# An antibody Fv against a bacterial HicA toxin

The starting design was an antibody Fv modelled against a bacterial addiction module toxin of the HicA family. Its heavy chain sat mainly on a target helix, while its light chain lay across the neighbouring strands.

Target: MARLTEMTYLEVTRRLQIFGFRFYRQGKGSHELWVRDEDSVVIPVPNHRGKSIRKGTIRAIIREINVTVEEFMDSW

Starting design: VH: QVQLQESGPGLVKPSQTLSLTCSFSGFSLSDSLVGVGWIRQPSGKGLEWLAHIDWDDDKFYNPSLKSRLTISKDTSKNQVSLKITSVTAADTAVYFCAHINLLSLLLRYWGQGTLVTVSS VL: DIQMTQSTSSLSASVGDRVTITCRASQSTDNDVNWYQQKPGKAVKLLIYYSKILQSGVPSRFSGSGSGTDYTLTISSLQQEDFATYFCQQHHNGQYTFGQGTKLEIK

Predicted complex (target, then binder):
């Protein structure tokens, strides 16, 4: 059973690409905007160099892209 | 489906405290990076943000009104409340609550609003 | 803090017209502007976020543009259901600031 953990920027963005997201542009502060062209959903992804993305942020991202925690964690 | 609904007293006398409740469904304040905010609109005028409260109980107030505002939540009831003390005619407005996506800071979903009139 | 100015309080146009609504921030921003539609008796509807991304379910005749201090909302071919008031909005330092609104009236 996959459980949500803290993840690196690369681990999050690789999974986002599997779900159809691409880098769109730099947003405010350390946040990058990623877009899924299919439905025009845009999400901010923090890129704090040297730090993992917190579990709460990843959970909010998963909610925005409308997948299950299992689907997100098990994607490759 | 996200839905929000405001309830309030309709009519409040000057100097009294105005109490508003936002009841919502389709999300929970136990969800990370979710918030609920209050915005008002006096008749024929623009929108004015009042306050918001997030899932971890952080509270944010419009600085010009902060001394009169108190926001609180009841997560188990899916409710957020706002109190405005010492009301005057200037507080007559339609009051909206809105879902806030704290990841993106968007006011994504709004209620239909409730009119509050401050009159003697 | 940042003030948002919509210099036009009302606009008249006909169905089929191209309509542009403008919004000016008092200082240059690195966050984009959001646009909302308000109709009487209805919940306020998010139209555009990050200055030009359409919210899900918003018709493609709506578009947004701008950078720095100057932002626009465009309706490429006005429909009867587009009669409404339009607000720009920005978030800065934990605060939400709205423009005064532009009421779009159908001629």
């Amino acid at each position: 059973m996959a459980r949500l953990t803290e993840m690196t920027y690369l681990e999050v963005t690789r999974r986002l690409q599997i779900f159809g997201f691409r880098f769109y542009r730099q947003g405010k502060g350390s946040h990058e905007l990623w877009v899924r062209d299919e439905d025009s959903v845009v999400i901010p992804v923090p890129n704090h160099r040297g730090k993992s993305i917190r579990k709460g942020t990843i959970r909010a991202i998963i909610r925005e892209i409308n997948v299950t925690v299992e689907e997100f964690m098990d994607s490759w | 489906q996200v839905q929000l609904q405001e309830s309030g007293p309709g009519l409040v006398k000057p100097s009294q405290t105005l109490s508003l409740t936002c009841s919502f469904s389709g999300f929970s304040l136990s969800d990370s990076l979710v918030g609920v905010g209050w915005i008002r609109q006096p008749s024929g005028k623009g929108l004015e943000w009042l306050a918001h409260i997030d899932w971890d109980d952080d509270k944010f107030y419009n600085p010009s009104l902060k001394s009169r505002l108190t926001i609180s939540k009841d997560t188990s009831k899916n409710q957020v409340s706002l109190k405005i003390t010492s009301v005057t005619a200037a507080d007559t407005a339609v009051y909206f609550c809105a879902h806030i996506n704290l990841l993106s800071l968007l006011l994504r979903y709004w209620g239909q609003g409730t009119l509050v009139t401050v009159s003697s | 803090d940042i003030q948002m100015t919509q210099s036009t309080s009302s606009l008249s146009a006909s169905v089929g017209d191209r309509v542009t609504i403008t919004c000016r921030a008092s200082q240059s921003t690195d966050n984009d502007v959001n646009w909302y539609q308000q109709k009487p008796g209805k919940a306020v509807k998010l139209l555009i976020y990050y200055s030009k991304i359409l919210q899900s379910g918003v018709p493609s005749r709506f578009s947004g543009s701008g950078s720095g201090t100057d932002y626009t909302l465009t309706i490429s071919s006005l429909q009867q259901e587009d009669f409404a008031t339009y607000f720009c909005q920005q978030h800065h330092n934990g605060q939400y600031t709205f423009g005064q609104g532009t009421k779009l009236e159908i001629k």

Every effect on binding described here came from a calculation on predicted structures, and nothing was measured in the lab. Residues are numbered sequentially along each chain, without an antibody numbering scheme.

In CDR-H1, heavy S32 and L33 rested on the helix at target G56, T57 and A60. In CDR-H3, heavy L103 lay against target P44, A60 and I61, heavy S104 touched target P44, and heavy N101 and R108 made polar contacts with target E64. On the strands, light Y50 and I53 met target V42, and light D32 formed a salt bridge with target R25. Each variant was compared with the baseline, meaning the best design up to that point.

## CDR-L2 and the heavy-chain loops

Light I53V left the predicted stability of the complex essentially unchanged. Isoleucine had reached both Y24 and V42 on the target's strands, whereas valine, one carbon smaller, reached only V42. The lost contact had no evident cost here, and the starting design remained the baseline.

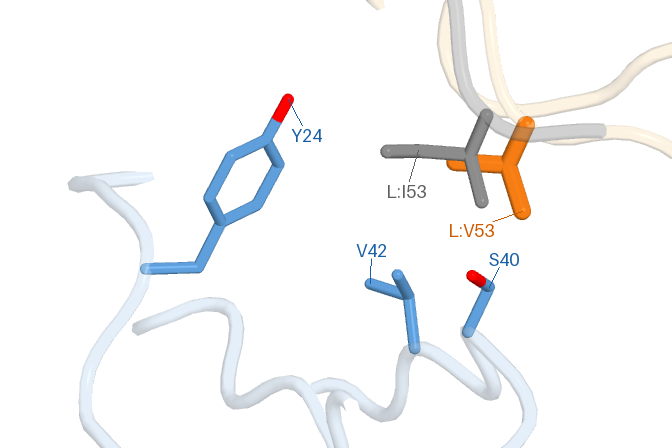
Light I53V beside target Y24, S40 and V42, with the old side chain in gray, the new one in orange and target residues in blue. These views use one predicted model apiece and draw its polar contacts as dashes; the discussion ignores those that don't recur across predictions.

Heavy S32P, heavy L105E and light S51T together were predicted to stabilize the complex greatly. The proline kept serine's contact with target G56 and the backbone hydrogen bond to target R63, and also leaned on target R59. Heavy L105 had lacked a consistent partner, but glutamate formed a salt bridge with target K28. Light position 51 had no regular target contact either way, and heavy S104 loosened from target P44. The new packing and charge pair probably helped, although no mutation was tested alone. All three entered the baseline.

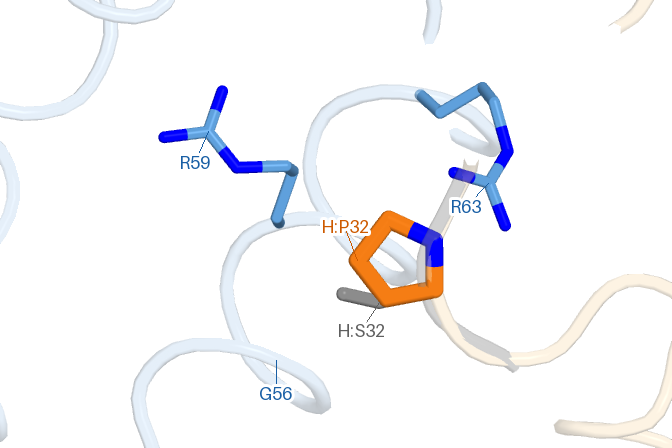
Heavy S32P with target G56, R59 and R63.

The combination of heavy L33H, E105D and R108Q was predicted to destabilize the complex severely. This variant could not be placed reliably on the target, so its contacts are unknown. It altered the leucine covering target T57 and A60, shortened the partner of target K28 and neutralized a partner of target E64. Any of these could have contributed.

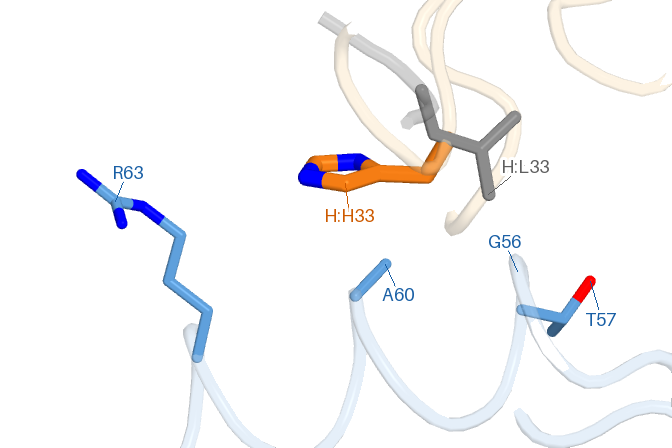
Heavy L33H with target G56, T57, A60 and R63.

Heavy L103Y was predicted to destabilize the complex. Tyrosine retained leucine's contacts with target P44, A60 and I61, reached target T57 and hydrogen-bonded to the backbone of target P44. Heavy S104 also settled back against that proline. These gains do not explain the result, though the larger, more polar ring may have been harder to accommodate.

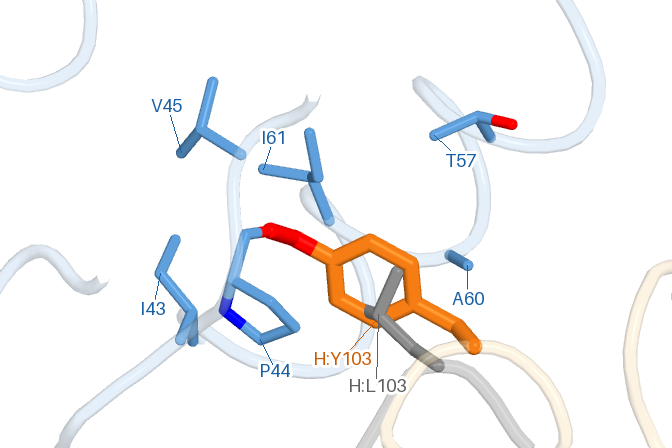
Heavy L103Y among target P44, T57, A60 and I61.

For heavy L33Y and L103Y with light H91W, the prediction was a large destabilization. No dependable binding geometry emerged. Both leucines had sat against the helix, while light H91 had only grazed target K28. Added aromatic bulk may have crowded the interface, but only heavy L103Y had been shown to be unfavorable alone.

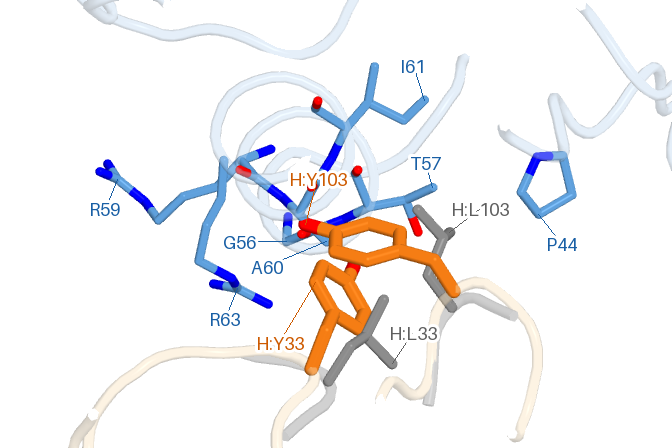
Heavy L103Y and L33Y, laid onto the earlier design's pose, near target P44, T57, A60 and I61.

Light I53V, now made in the updated baseline, was predicted to destabilize the complex. Here isoleucine touched target S40 as well as Y24 and V42, and valine again kept only V42. Having more contact to lose may explain why a previously neutral mutation now carried a cost.

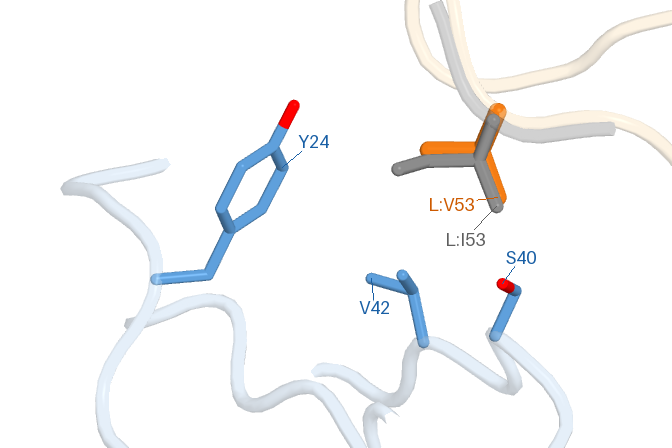
Light I53V with target Y24, S40 and V42.

Combining heavy P32M and L33F with light Y49R was predicted to destabilize the complex sharply. The original heavy residues had fitted against the helix, and light Y49, a framework residue, had hydrogen-bonded to the backbone of target S40 and V42. With both regions altered, the modelled placement was too uncertain to single out a cause.

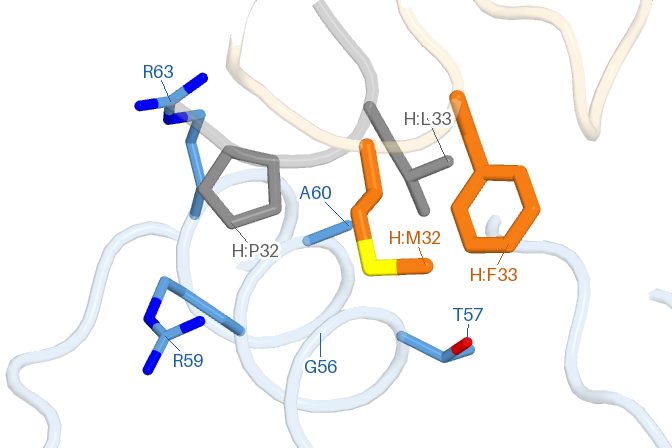
Heavy P32M and L33F with target G56, T57, R59, A60 and R63.

## Around target V42 and P44

Heavy S104K was predicted to stabilize the complex strongly. Serine had only brushed target V42 and P44. Lysine extended along target I43 and E64, hydrogen-bonded to the backbone of target V42 and formed a salt bridge with E64. Light Y50 also gained contact with target P44. Lysine probably suited this site because its long hydrocarbon stem supplied packing while its charged tip linked strand and helix. This variant became the baseline.

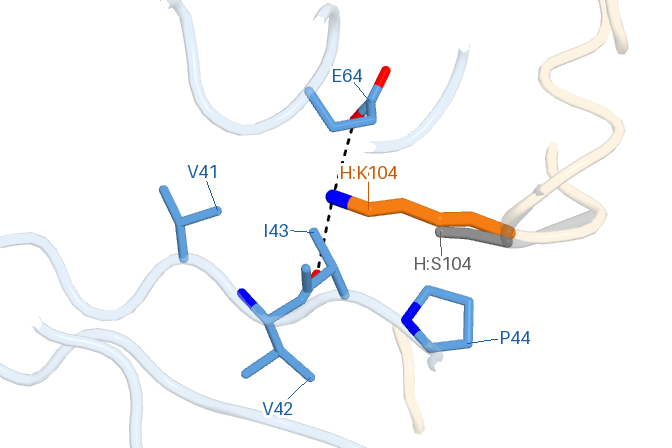
Heavy S104K with target V42, I43, P44 and E64.

With light Y50W, a large destabilization was predicted. Tryptophan kept tyrosine's contacts with target L33, V42 and P44 and added target I43. However, heavy K104 lost its packing against target I43 and E64, and light D30 lost its packing against target K28. The larger ring seems to have gained surface at its neighbours' expense.

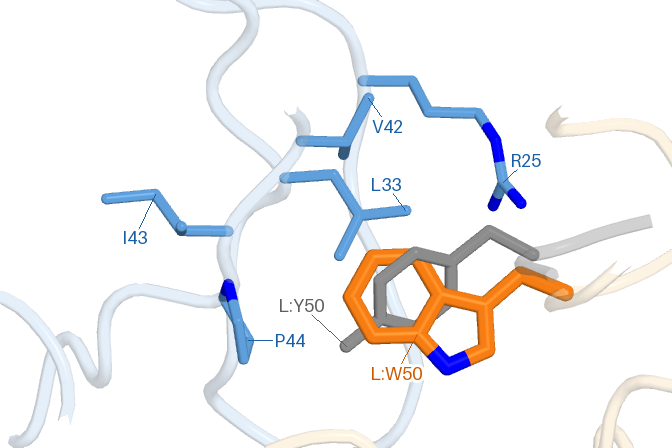
Light Y50W with target L33, V42, I43 and P44.

Heavy L103Q was predicted to destabilize the complex greatly. Leucine had spanned target P44, A60 and I61, but glutamine held only A60. Light D30 and Y50 also lost packing against target K28 and P44, respectively. A polar amide is probably a poor match for this nonpolar patch. Taken with the tyrosine variant, this suggests a preference for a medium-sized hydrophobic side chain.

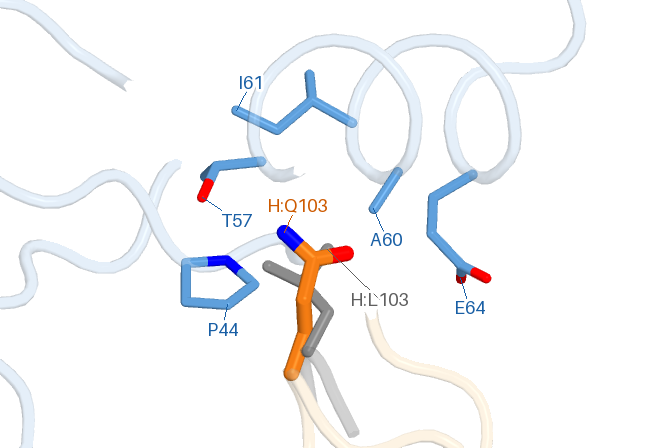
Heavy L103Q with target P44, A60, I61 and E64.

The light Y50L mutation was predicted to destabilize the complex severely. Leucine still met target L33 and V42 but fell short of target P44. Since both a smaller and a larger replacement fared badly, tyrosine appears to have offered enough reach without disturbing nearby residues.

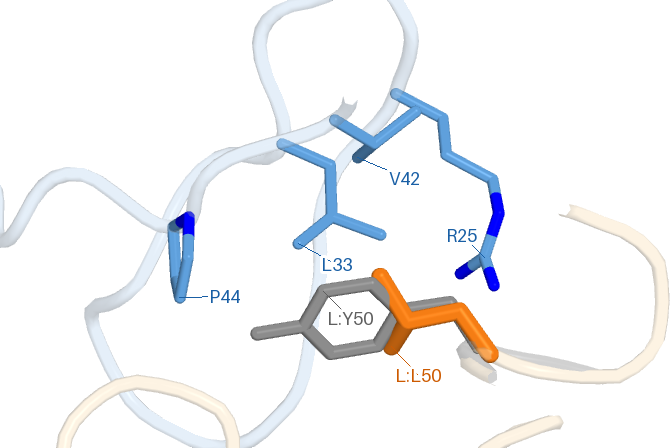
Light Y50L with target R25, L33, V42 and P44.

## The helix and the strand residues Y24 to K28

Together, heavy P32D, N101T and K104R were predicted to destabilize the complex heavily. No trustworthy arrangement of the partners was obtained. The mutations replaced the proline on the helix, the asparagine hydrogen-bonded to target E64 and the lysine paired with that same glutamate. Keeping a positive charge at heavy 104 was not enough in this combination, but arginine was not tested alone.

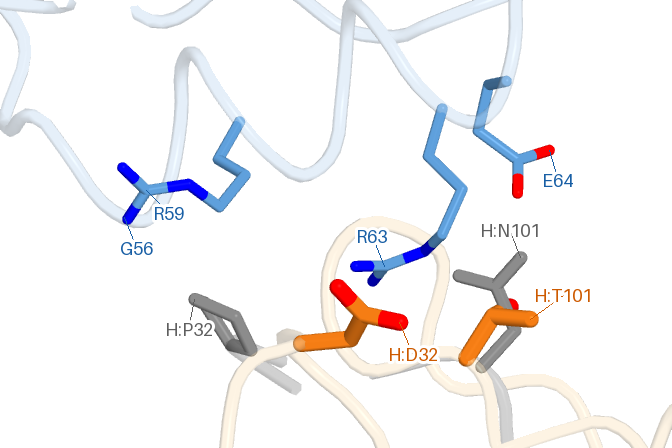
Heavy P32D and N101T, laid onto the earlier design's pose, near target G56, R59, R63 and E64.

Light I53F made no appreciable difference to predicted stability. Phenylalanine covered target Y24 and V42 as isoleucine had, and light K52 picked up a hydrogen bond to target Y24. The site apparently had room for a larger hydrophobic group without rewarding it, and the baseline kept isoleucine.

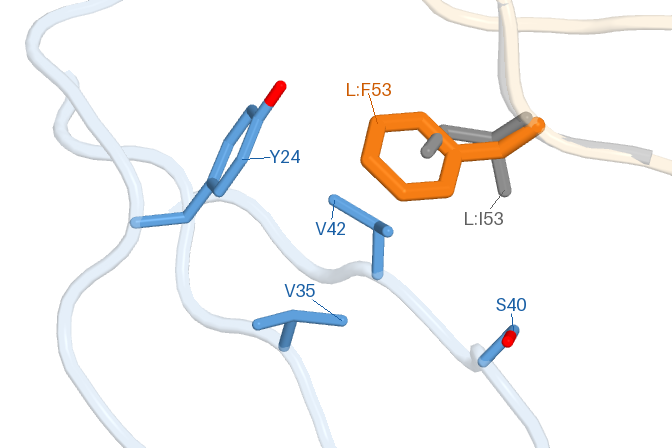
Light I53F with target Y24, V35, S40 and V42.

Heavy E105W was predicted to destabilize the complex strongly. The salt bridge to target K28 disappeared, and tryptophan found no lasting contact in its place. Light D32 also lost its salt bridge with target R25, light Y50 left target P44, and heavy K104 shifted from target I43 to P44. This single mutation supports a role for the glutamate, perhaps partly in holding the surrounding contacts in place.

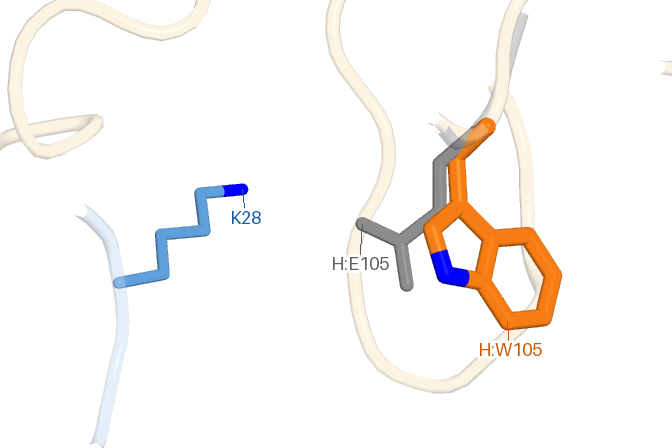
Heavy E105W with target K28.

For light H91R, predicted stability stayed about level. Histidine had made only glancing contact with target K28, and arginine engaged nothing consistently. This CDR-L3 position seemed to contribute little directly, and the mutation was not carried forward.

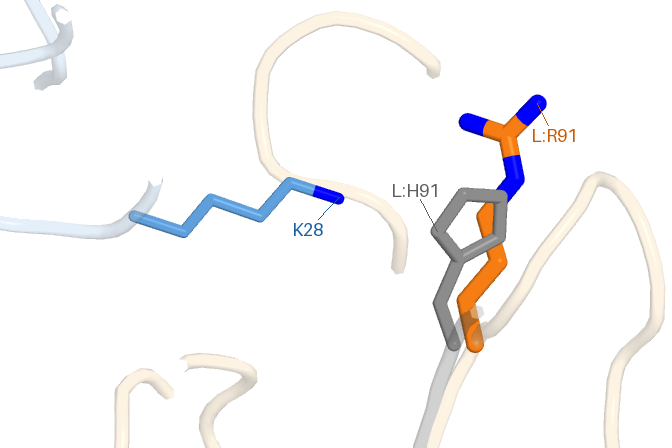
Light H91R with target K28.

Heavy R108E with light Y50W and K52L was predicted to destabilize the complex greatly. At heavy 108, a salt bridge with target E64 gave way to neighbouring negative charges. Light W50 touched target L33 and P44 but missed V42, and heavy K104 and light D30 again lost packing. Light position 52 merely traded a faint contact with target Y24 for one with R25. Repulsion probably hurt, but light Y50W had already been very costly alone.

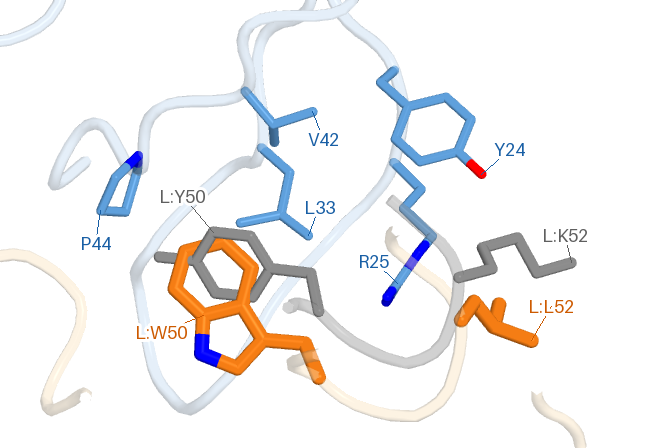
Light Y50W and K52L with target Y24, R25, L33, V42 and P44.

Light I53Q was predicted to destabilize the complex. Glutamine stayed against target V42 but exchanged packing with target Y24 for a hydrogen bond. An amide gives up favorable interactions with water on entering an interface, so the new bond may not have repaid the loss of nonpolar contact.

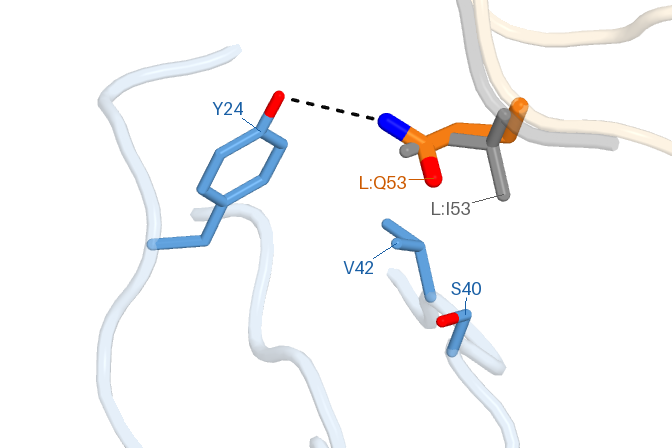
Light I53Q with target Y24, S40 and V42.

The variant carrying heavy L33D, E105D and R108K was predicted to destabilize the complex severely. Heavy D33 kept target A60 but lost T57, placing a charge where leucine had been. Heavy D105 preserved the salt bridge with target K28, whereas heavy K108 no longer engaged target E64. Light Y50 also slipped off target P44. The changes at heavy 33 and 108 look the likelier causes, though neither was isolated.

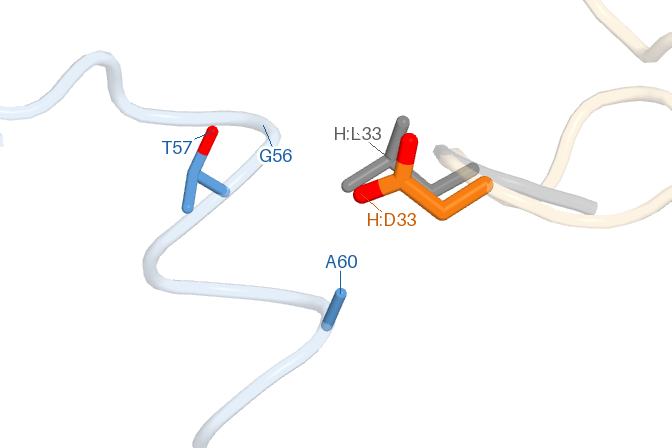
Heavy L33D with target G56, T57 and A60.

## The interface as a whole

The best design in the series carried heavy S32P, S104K and L105E plus light S51T. Together these were predicted to stabilize the complex greatly relative to the start, and the interface was modelled with confidence.

Final design: VH: QVQLQESGPGLVKPSQTLSLTCSFSGFSLSDPLVGVGWIRQPSGKGLEWLAHIDWDDDKFYNPSLKSRLTISKDTSKNQVSLKITSVTAADTAVYFCAHINLLKELLRYWGQGTLVTVSS VL: DIQMTQSTSSLSASVGDRVTITCRASQSTDNDVNWYQQKPGKAVKLLIYYTKILQSGVPSRFSGSGSGTDYTLTISSLQQEDFATYFCQQHHNGQYTFGQGTKLEIK

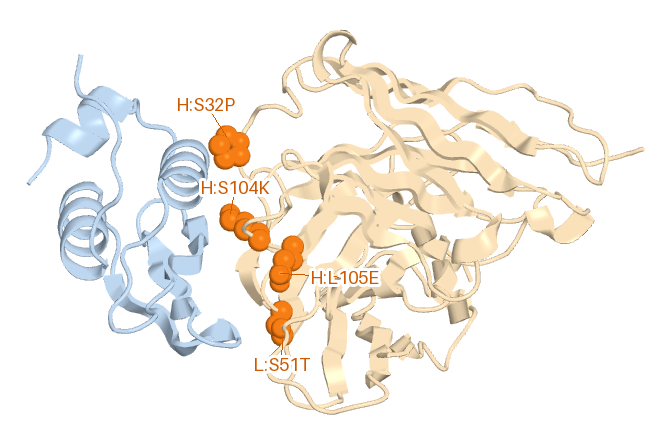
The whole final complex, with the target in pale blue, the binder in pale orange and side chains that differ from the start as orange spheres.

Along the target helix, the predictions favor compact nonpolar side chains, most clearly leucine at heavy 103 against target P44, A60 and I61. Proline at heavy 32 and leucine at heavy 33 fit the same pattern, although those positions were only changed in combinations. On the strands, they favor tyrosine at light 50 and a hydrophobic residue at light 53, either isoleucine or phenylalanine, that reaches both target Y24 and V42. Light Y49 added packing and a backbone hydrogen bond at target V42.

Around this packing, the predictions favor complementary charges. The firmest evidence is for lysine at heavy 104 facing target E64 and glutamate at heavy 105 facing target K28. The best design also kept heavy N101 and R108 on target E64, light D32 on target R25, and light D30 against target K28 and G29, though none was tested alone.

The predictions argue against glutamine or tyrosine at heavy 103, tryptophan or leucine at light 50, and a shorter or polar residue at light 53. They also disfavor giving up the acid beside target K28 and, less certainly, placing one beside target E64. Extra contacts from a bulkier ring did not by themselves improve predicted binding, so a side chain should fit its patch while leaving its neighbours' contacts intact.